Mutating an antibody Fv against a PilZ domain protein

The target is a PilZ domain-containing protein from Methylobacterium, or possibly one domain of it.

Target sequence: MPQDRRESLRAATNFPAHILTDGGRRTPCTLAERSASGALLKVVSAASLPDAFTLIVGHSGEIRDVRVDWRQSDRLGVTFA

Starting Fv: VH: QVQLVQSGAEVKKPGSSVKVSCKASGGSFSLYVVSWVRQAPGQGLEWMGWILPDDGITNYAQKFQGRVIITADESSNTAYMELNSLKSEDTAVYYCAKGQEVESSDDDEVTFVDLAIWGQGTMVTVSS VL: DIVLTQTPLSLPVSLGDQASISCRSSQSLTPFQGNTYLHWYLQKPGQSPKLLIYKVSNRASGVPDRFSGSGSGTDFTLKISRVEAEDLGVYFCSQRGLSFRTTFGAGTKLELK

The site consists mostly of strands. One stretch runs from H18 and L20 through a turn at D22 and G23 to G24, R25 and R26, and another part includes A52, T54, I56, I63, D65 and R67. Antibody residues are marked VH or VL and numbered sequentially along each chain; unmarked residues belong to the target. All structures and binding effects here are predicted by computation, and none has been measured. Each variant is made from the parent, meaning the best design so far.

1. The first variant changes Y to D at VH position 32 and V to F at VH position 33. The tyrosine rests against target G23 and R25, while the valine touches L20 and G24 and shares a backbone hydrogen bond with G24. Predicted binding is much weaker, and the starting design remains the parent. The variant cannot be placed on the target with confidence. Losing the ring over the turn could hurt, as could crowding L20 with a larger side chain, but the two effects cannot be separated.

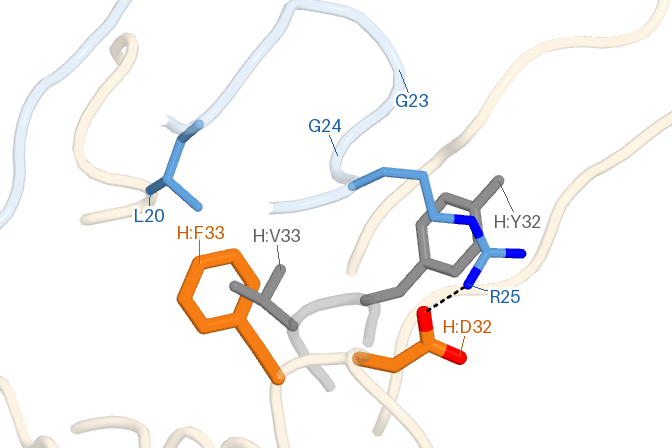
VH Y to D at position 32 and V to F at position 33 near target L20, G23, G24 and R25, with old side chains gray, new ones orange and target residues blue. In every panel, a dashed line is a polar contact in that particular model; the description keeps to bonds found in a majority of the models.

2. Next comes L to I at VH position 52, where the leucine lies against target L20 and R26. Predicted binding is reduced, so leucine stays. The isoleucine only grazes L20, R26 and I56, and VH V33 no longer packs against G24. Since the two side chains are the same size, shape is the likely issue: branching next to the backbone seems to fill this space less well.

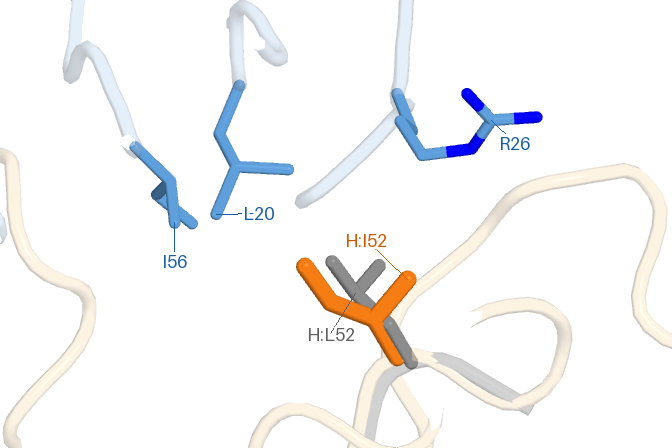
L to I at VH position 52, with target L20, R26 and I56.

3. This variant pairs D to Q at VH position 114 with S to N at VL position 99. The aspartate sits against target G23, and the serine just brushes I63 and D65. The pair greatly weakens predicted binding and is dropped. No reliable model of the complex emerges. A longer side chain may fit poorly against the turn at G23, though either mutation could be responsible.

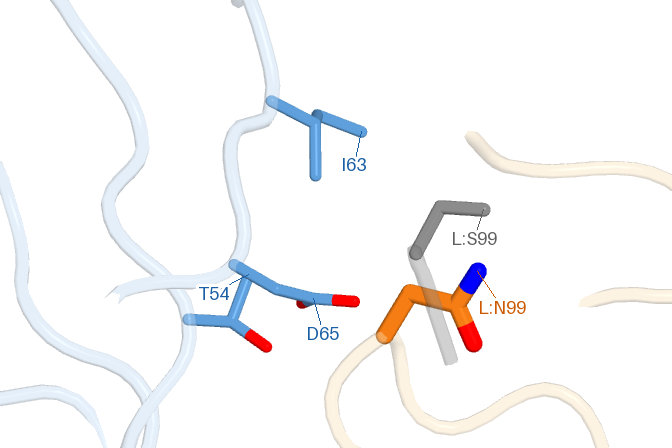
S to N at VL position 99, with target T54, I63 and D65.

4. Here the mutations are N to P at VH position 59 and S to G at VL position 99. The asparagine contacts target I63, which the serine also touches lightly. Predicted binding is weaker, and the parent is retained. The docking is too uncertain to read contacts from. Proline restricts the backbone and glycine loosens it, so either might disturb the surface facing I63.

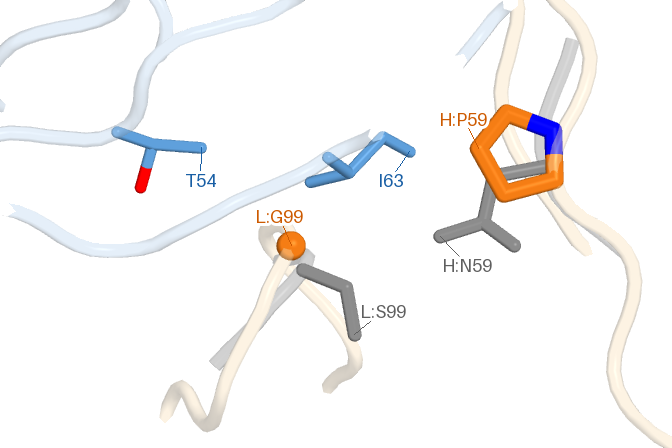
VH N to P at position 59 and VL S to G at position 99, with target T54 and I63.

5. In the first VH loop, S to T at position 30 accompanies Y to N at position 32. The serine scarcely reaches target R25, whereas the tyrosine covers G23 and R25. Predicted binding is sharply reduced, and neither mutation is kept. Again there is no trustworthy bound structure. Both variants that replace VH Y32 with a small polar residue fare badly, suggesting that its ring matters, although each carries a second mutation.

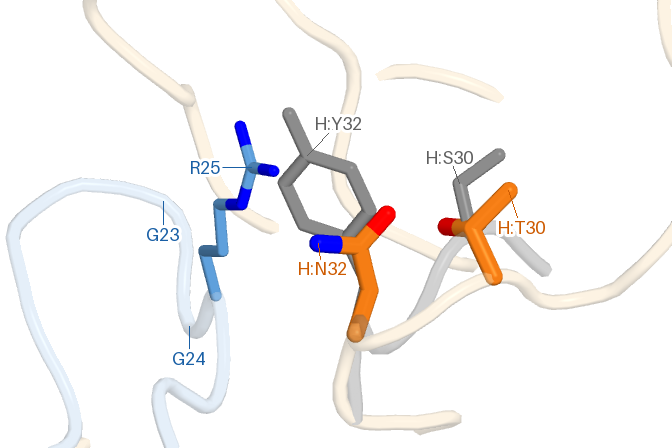
VH S to T at position 30 and Y to N at position 32, with target G23, G24 and R25.

6. A single mutation, G to N at VH position 99, replaces a glycine in marginal contact with target G23. The result is far weaker predicted binding, so glycine stays. With no dependable placement of the variant, the cause is an inference: there may be no room for a side chain beside the turn, or the loop may need a backbone conformation that favors glycine.

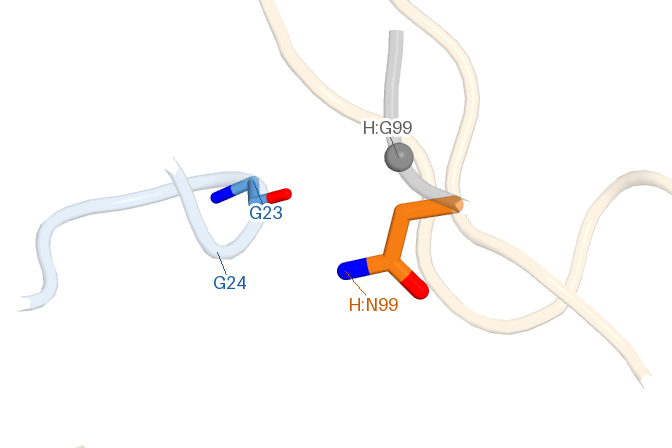
G to N at VH position 99, with target G23 and G24.

7. The mutation D to S at VH position 55 replaces an aspartate that forms a salt bridge with target R26. Predicted binding is essentially unchanged, and the parent stands. The serine makes only a glancing contact with H18. The bridge appears dispensable, perhaps because neighboring VH D54 also pairs with R26.

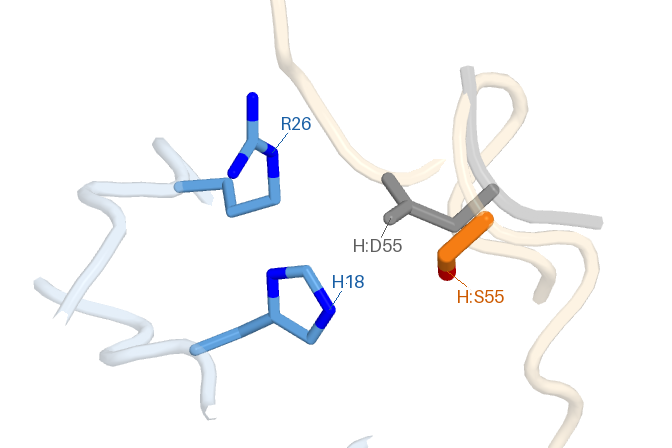
D to S at VH position 55, with target H18 and R26.

8. In the first VL loop, G to P at position 34 alters a residue with no consistent target contact. Predicted binding is stronger, and this variant becomes the parent. The proline settles against target A52; elsewhere, VL F32 gains a backbone hydrogen bond to R67 and VH I57 reaches G61. Proline probably helps by offering a small nonpolar surface to the alanine and by steadying the loop.

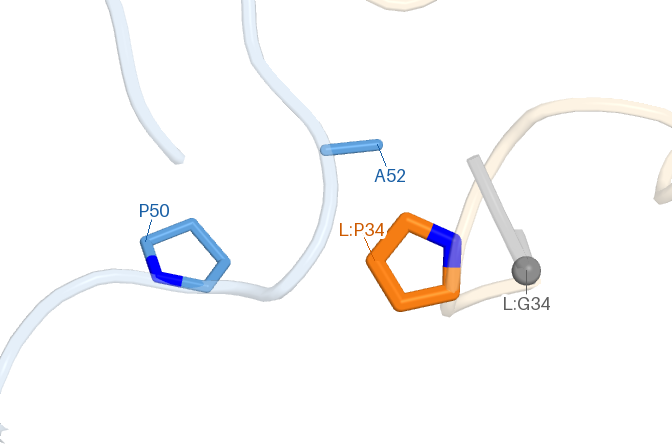
G to P at VL position 34, with target P50 and A52.

9. Two VL mutations come together, Y to L at position 37 and S to M at position 99. The tyrosine touches and hydrogen bonds to target D22. In the current parent, the serine lies against T54 and makes a backbone hydrogen bond to it. Predicted binding is improved, and both are carried forward. Leucine still touches D22, without the hydrogen bond, while methionine packs against I63 and makes a backbone hydrogen bond to D65. VH W50 also gains contact with I56, and VH L52 with H18. A flexible nonpolar side chain suits I63 and may explain the gain, but neither mutation is tested alone.

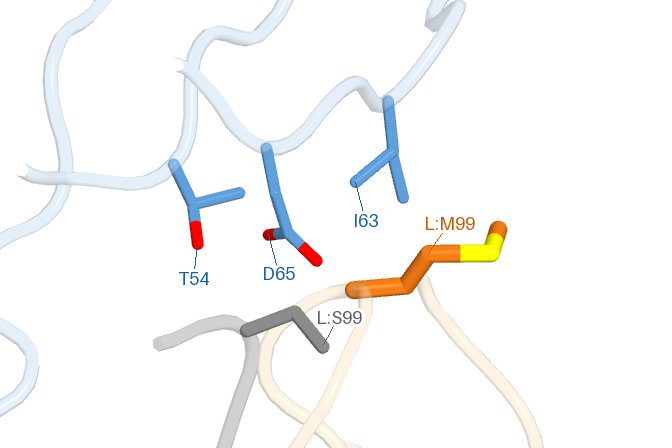
S to M at VL position 99, with target T54, I63 and D65.

10. With V to A at VH position 33, the variant shortens the residue that touches target L20 and G24 and pairs with the G24 backbone. Predicted binding is much weaker; valine is retained. Alanine keeps the backbone hydrogen bond but loses the packing, and VH L52 and VH D55 lose their contacts with H18. The backbone pairing alone seems insufficient without enough nonpolar bulk against L20.

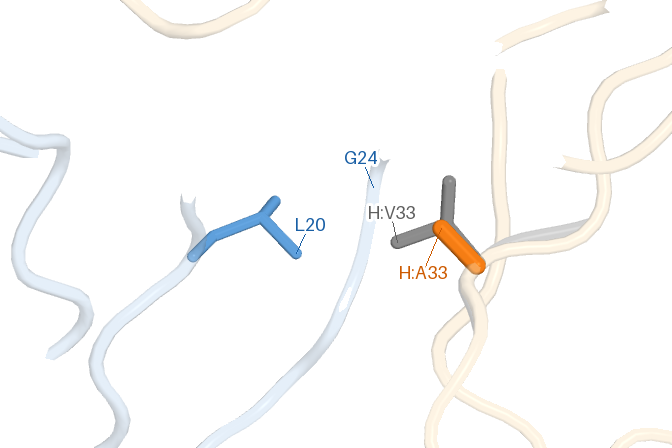
V to A at VH position 33, with target L20 and G24.

11. The next mutation is P to S at VL position 31, where the proline backbone hydrogen bonds to target R67. There is little change in predicted binding, and proline stays. Serine hardly contacts R67, but VL F32 picks up a backbone hydrogen bond to it, which may compensate.

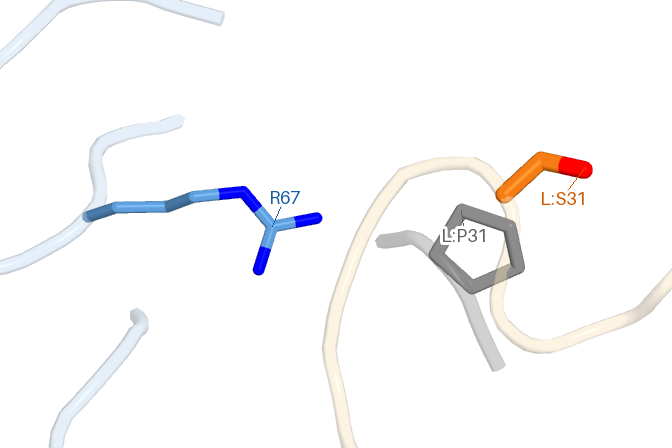
P to S at VL position 31, with target R67.

12. In the long third VH loop, F to D at position 112 replaces a ring that leans on target R25. This strengthens predicted binding and gives a new parent. The aspartate only skims D22, G23 and R25, so direct contacts do not explain the gain. Plausibly, a negative charge near R25 suits this polar spot better than a large hydrophobic group does.

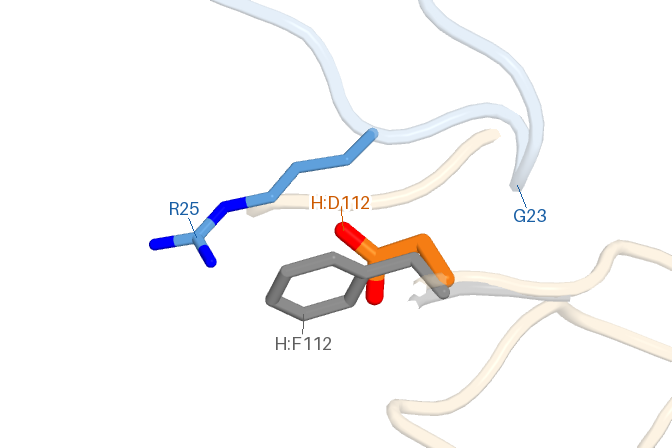
F to D at VH position 112, with target G23 and R25.

13. This variant has L to G at VH position 31, a residue whose backbone hydrogen bonds to that of target R26. Predicted binding is about the same, and the mutation is not adopted. Glycine preserves the bond, while salt bridges appear from VH D55 to R26 and from VH D112 to R25. The position seems to contribute mainly through its backbone.

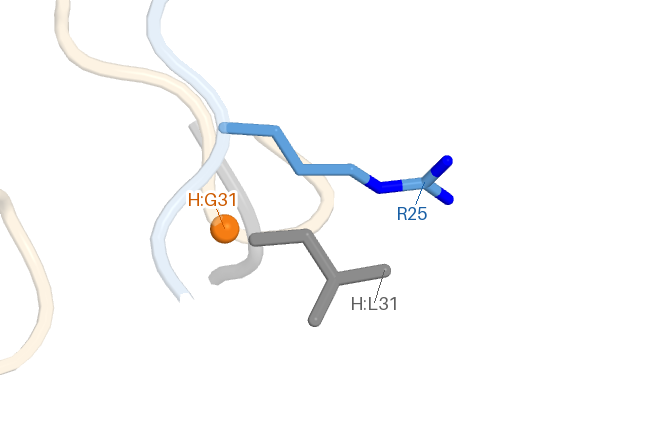
L to G at VH position 31, with target R25.

14. The mutation L to D at VL position 37 replaces the leucine resting on target D22. Predicted binding holds roughly level, leaving the parent in place. The aspartate still touches D22, bringing like charges together. New interactions with R25, a hydrogen bond from VH Y32 and a salt bridge from VH D112, may offset the repulsion, or the position may simply be permissive.

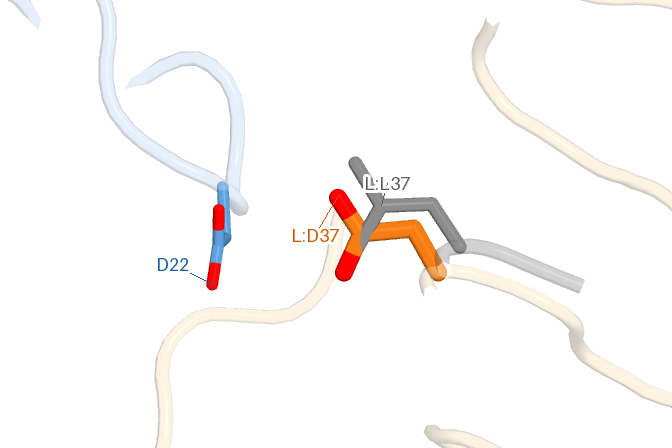
L to D at VL position 37, with target D22.

15. The residue paired with the target R26 backbone changes again, now L to V at VH position 31. Predicted binding is effectively unchanged, so leucine remains. Valine keeps the hydrogen bond and adds contact with R25. The similar results for glycine, valine and leucine support the idea that the side chain matters little here.

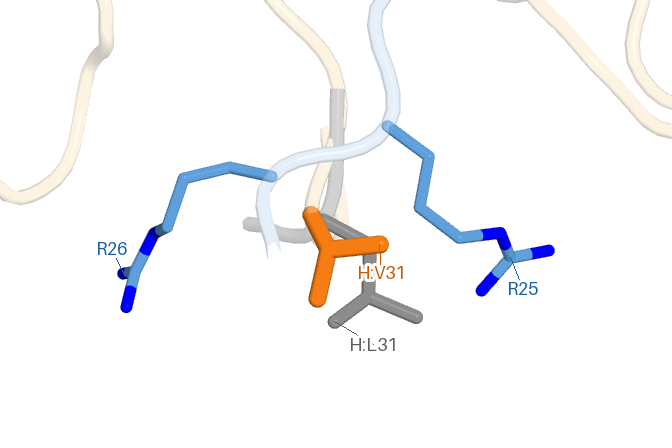
L to V at VH position 31, with target R25 and R26.

16. A smaller side chain replaces the leucine touching target D22, with L to V at VL position 37. Variant and parent have similar predicted binding, and the parent is kept. Valine still reaches D22, but VL N35 loses its hydrogen bond to that residue and VL K55 its salt bridge. Those bonds may contribute little, or added contacts from VH Y32 to G24 and R25 may make up for them.

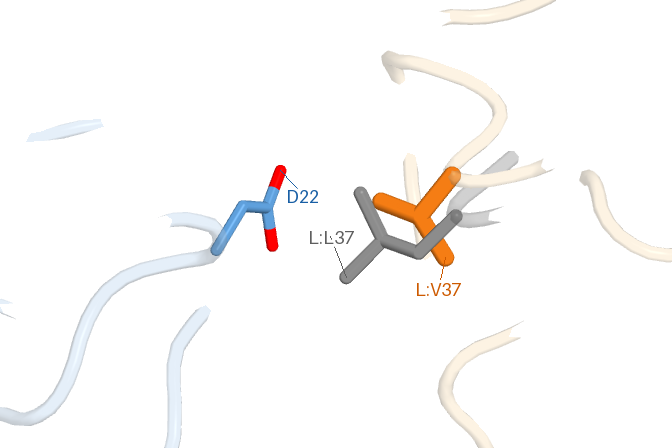
L to V at VL position 37, with target D22.

17. The mutation N to D at VL position 35 replaces an amide that hydrogen bonds to target D22. Predicted binding shows no clear change, and asparagine stays. The hydrogen bond gives way to a close approach of like charges, while VH Y32 gains contacts with G24 and R25. The contacts do not fully explain this tolerance; solvent or nearby VL K55 might soften the repulsion.

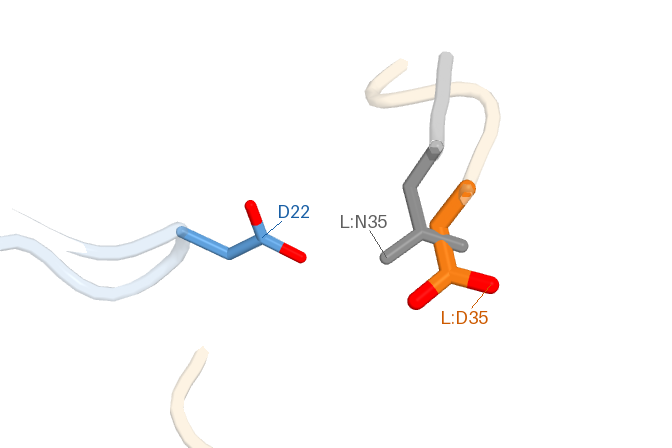
N to D at VL position 35, with target D22.

18. This variant carries I to L at VH position 57, where isoleucine spans target I56, G58 and G61. Predicted binding is much as before, and the parent is unchanged. Leucine keeps only the G58 contact, suggesting that the exact fit here is not critical.

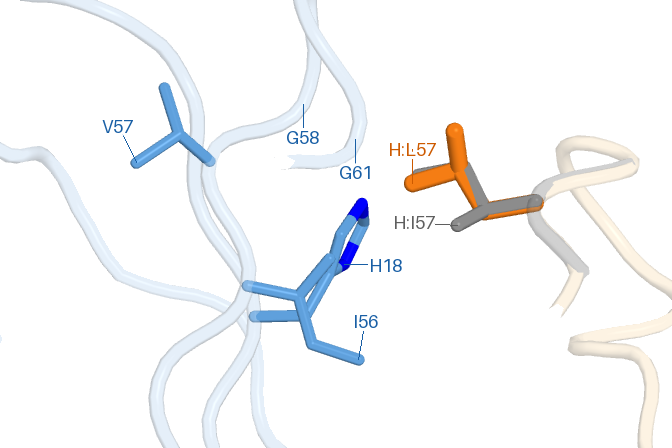
I to L at VH position 57, with target H18, I56, V57, G58 and G61.

The best design overall is variant 12. It carries G to P at VL position 34, Y to L at VL position 37, S to M at VL position 99 and F to D at VH position 112. Its predicted binding is much stronger than that of the starting Fv, and its interface is modelled with confidence.

Final Fv: VH: QVQLVQSGAEVKKPGSSVKVSCKASGGSFSLYVVSWVRQAPGQGLEWMGWILPDDGITNYAQKFQGRVIITADESSNTAYMELNSLKSEDTAVYYCAKGQEVESSDDDEVTDVDLAIWGQGTMVTVSS VL: DIVLTQTPLSLPVSLGDQASISCRSSQSLTPFQPNTLLHWYLQKPGQSPKLLIYKVSNRASGVPDRFSGSGSGTDFTLKISRVEAEDLGVYFCSQRGLMFRTTFGAGTKLELK

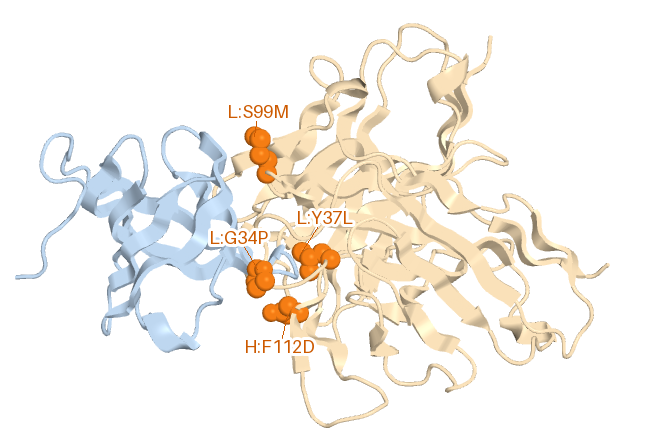
The whole final complex, with the target pale blue, the Fv pale orange and the side chains that differ from the start as orange spheres.

The predictions favor a binder that fits closely around target L20 and the turn at G23, with backbone hydrogen bonds from VH position 33 to G24 and VH position 31 to R26. The clearest preferences in VH are valine at 33, leucine at 52 and glycine at 99. VH Y32, VH N59 and VH D114 also look worth keeping, though that evidence comes from paired mutations. The changes to avoid are shrinking VH V33, moving the branch point of VH L52, putting a side chain such as asparagine at VH position 99 and, less certainly, removing the VH Y32 ring or enlarging VH V33.

Around this center, the predictions favor proline at VL position 34 against A52, and aspartate over phenylalanine at VH position 112 near R25. They also favor methionine at VL position 99 against I63, at least together with leucine at VL position 37. In the final model, VH W50 and VL F100 cover L20 and VH D54 pairs with R26, but none of these is tested by mutation. There is more freedom at VH positions 31, 55 and 57 and VL positions 31, 35 and 37, and predicted binding appears less sensitive to the polar bonds around D22 than to snug packing at L20 and G23.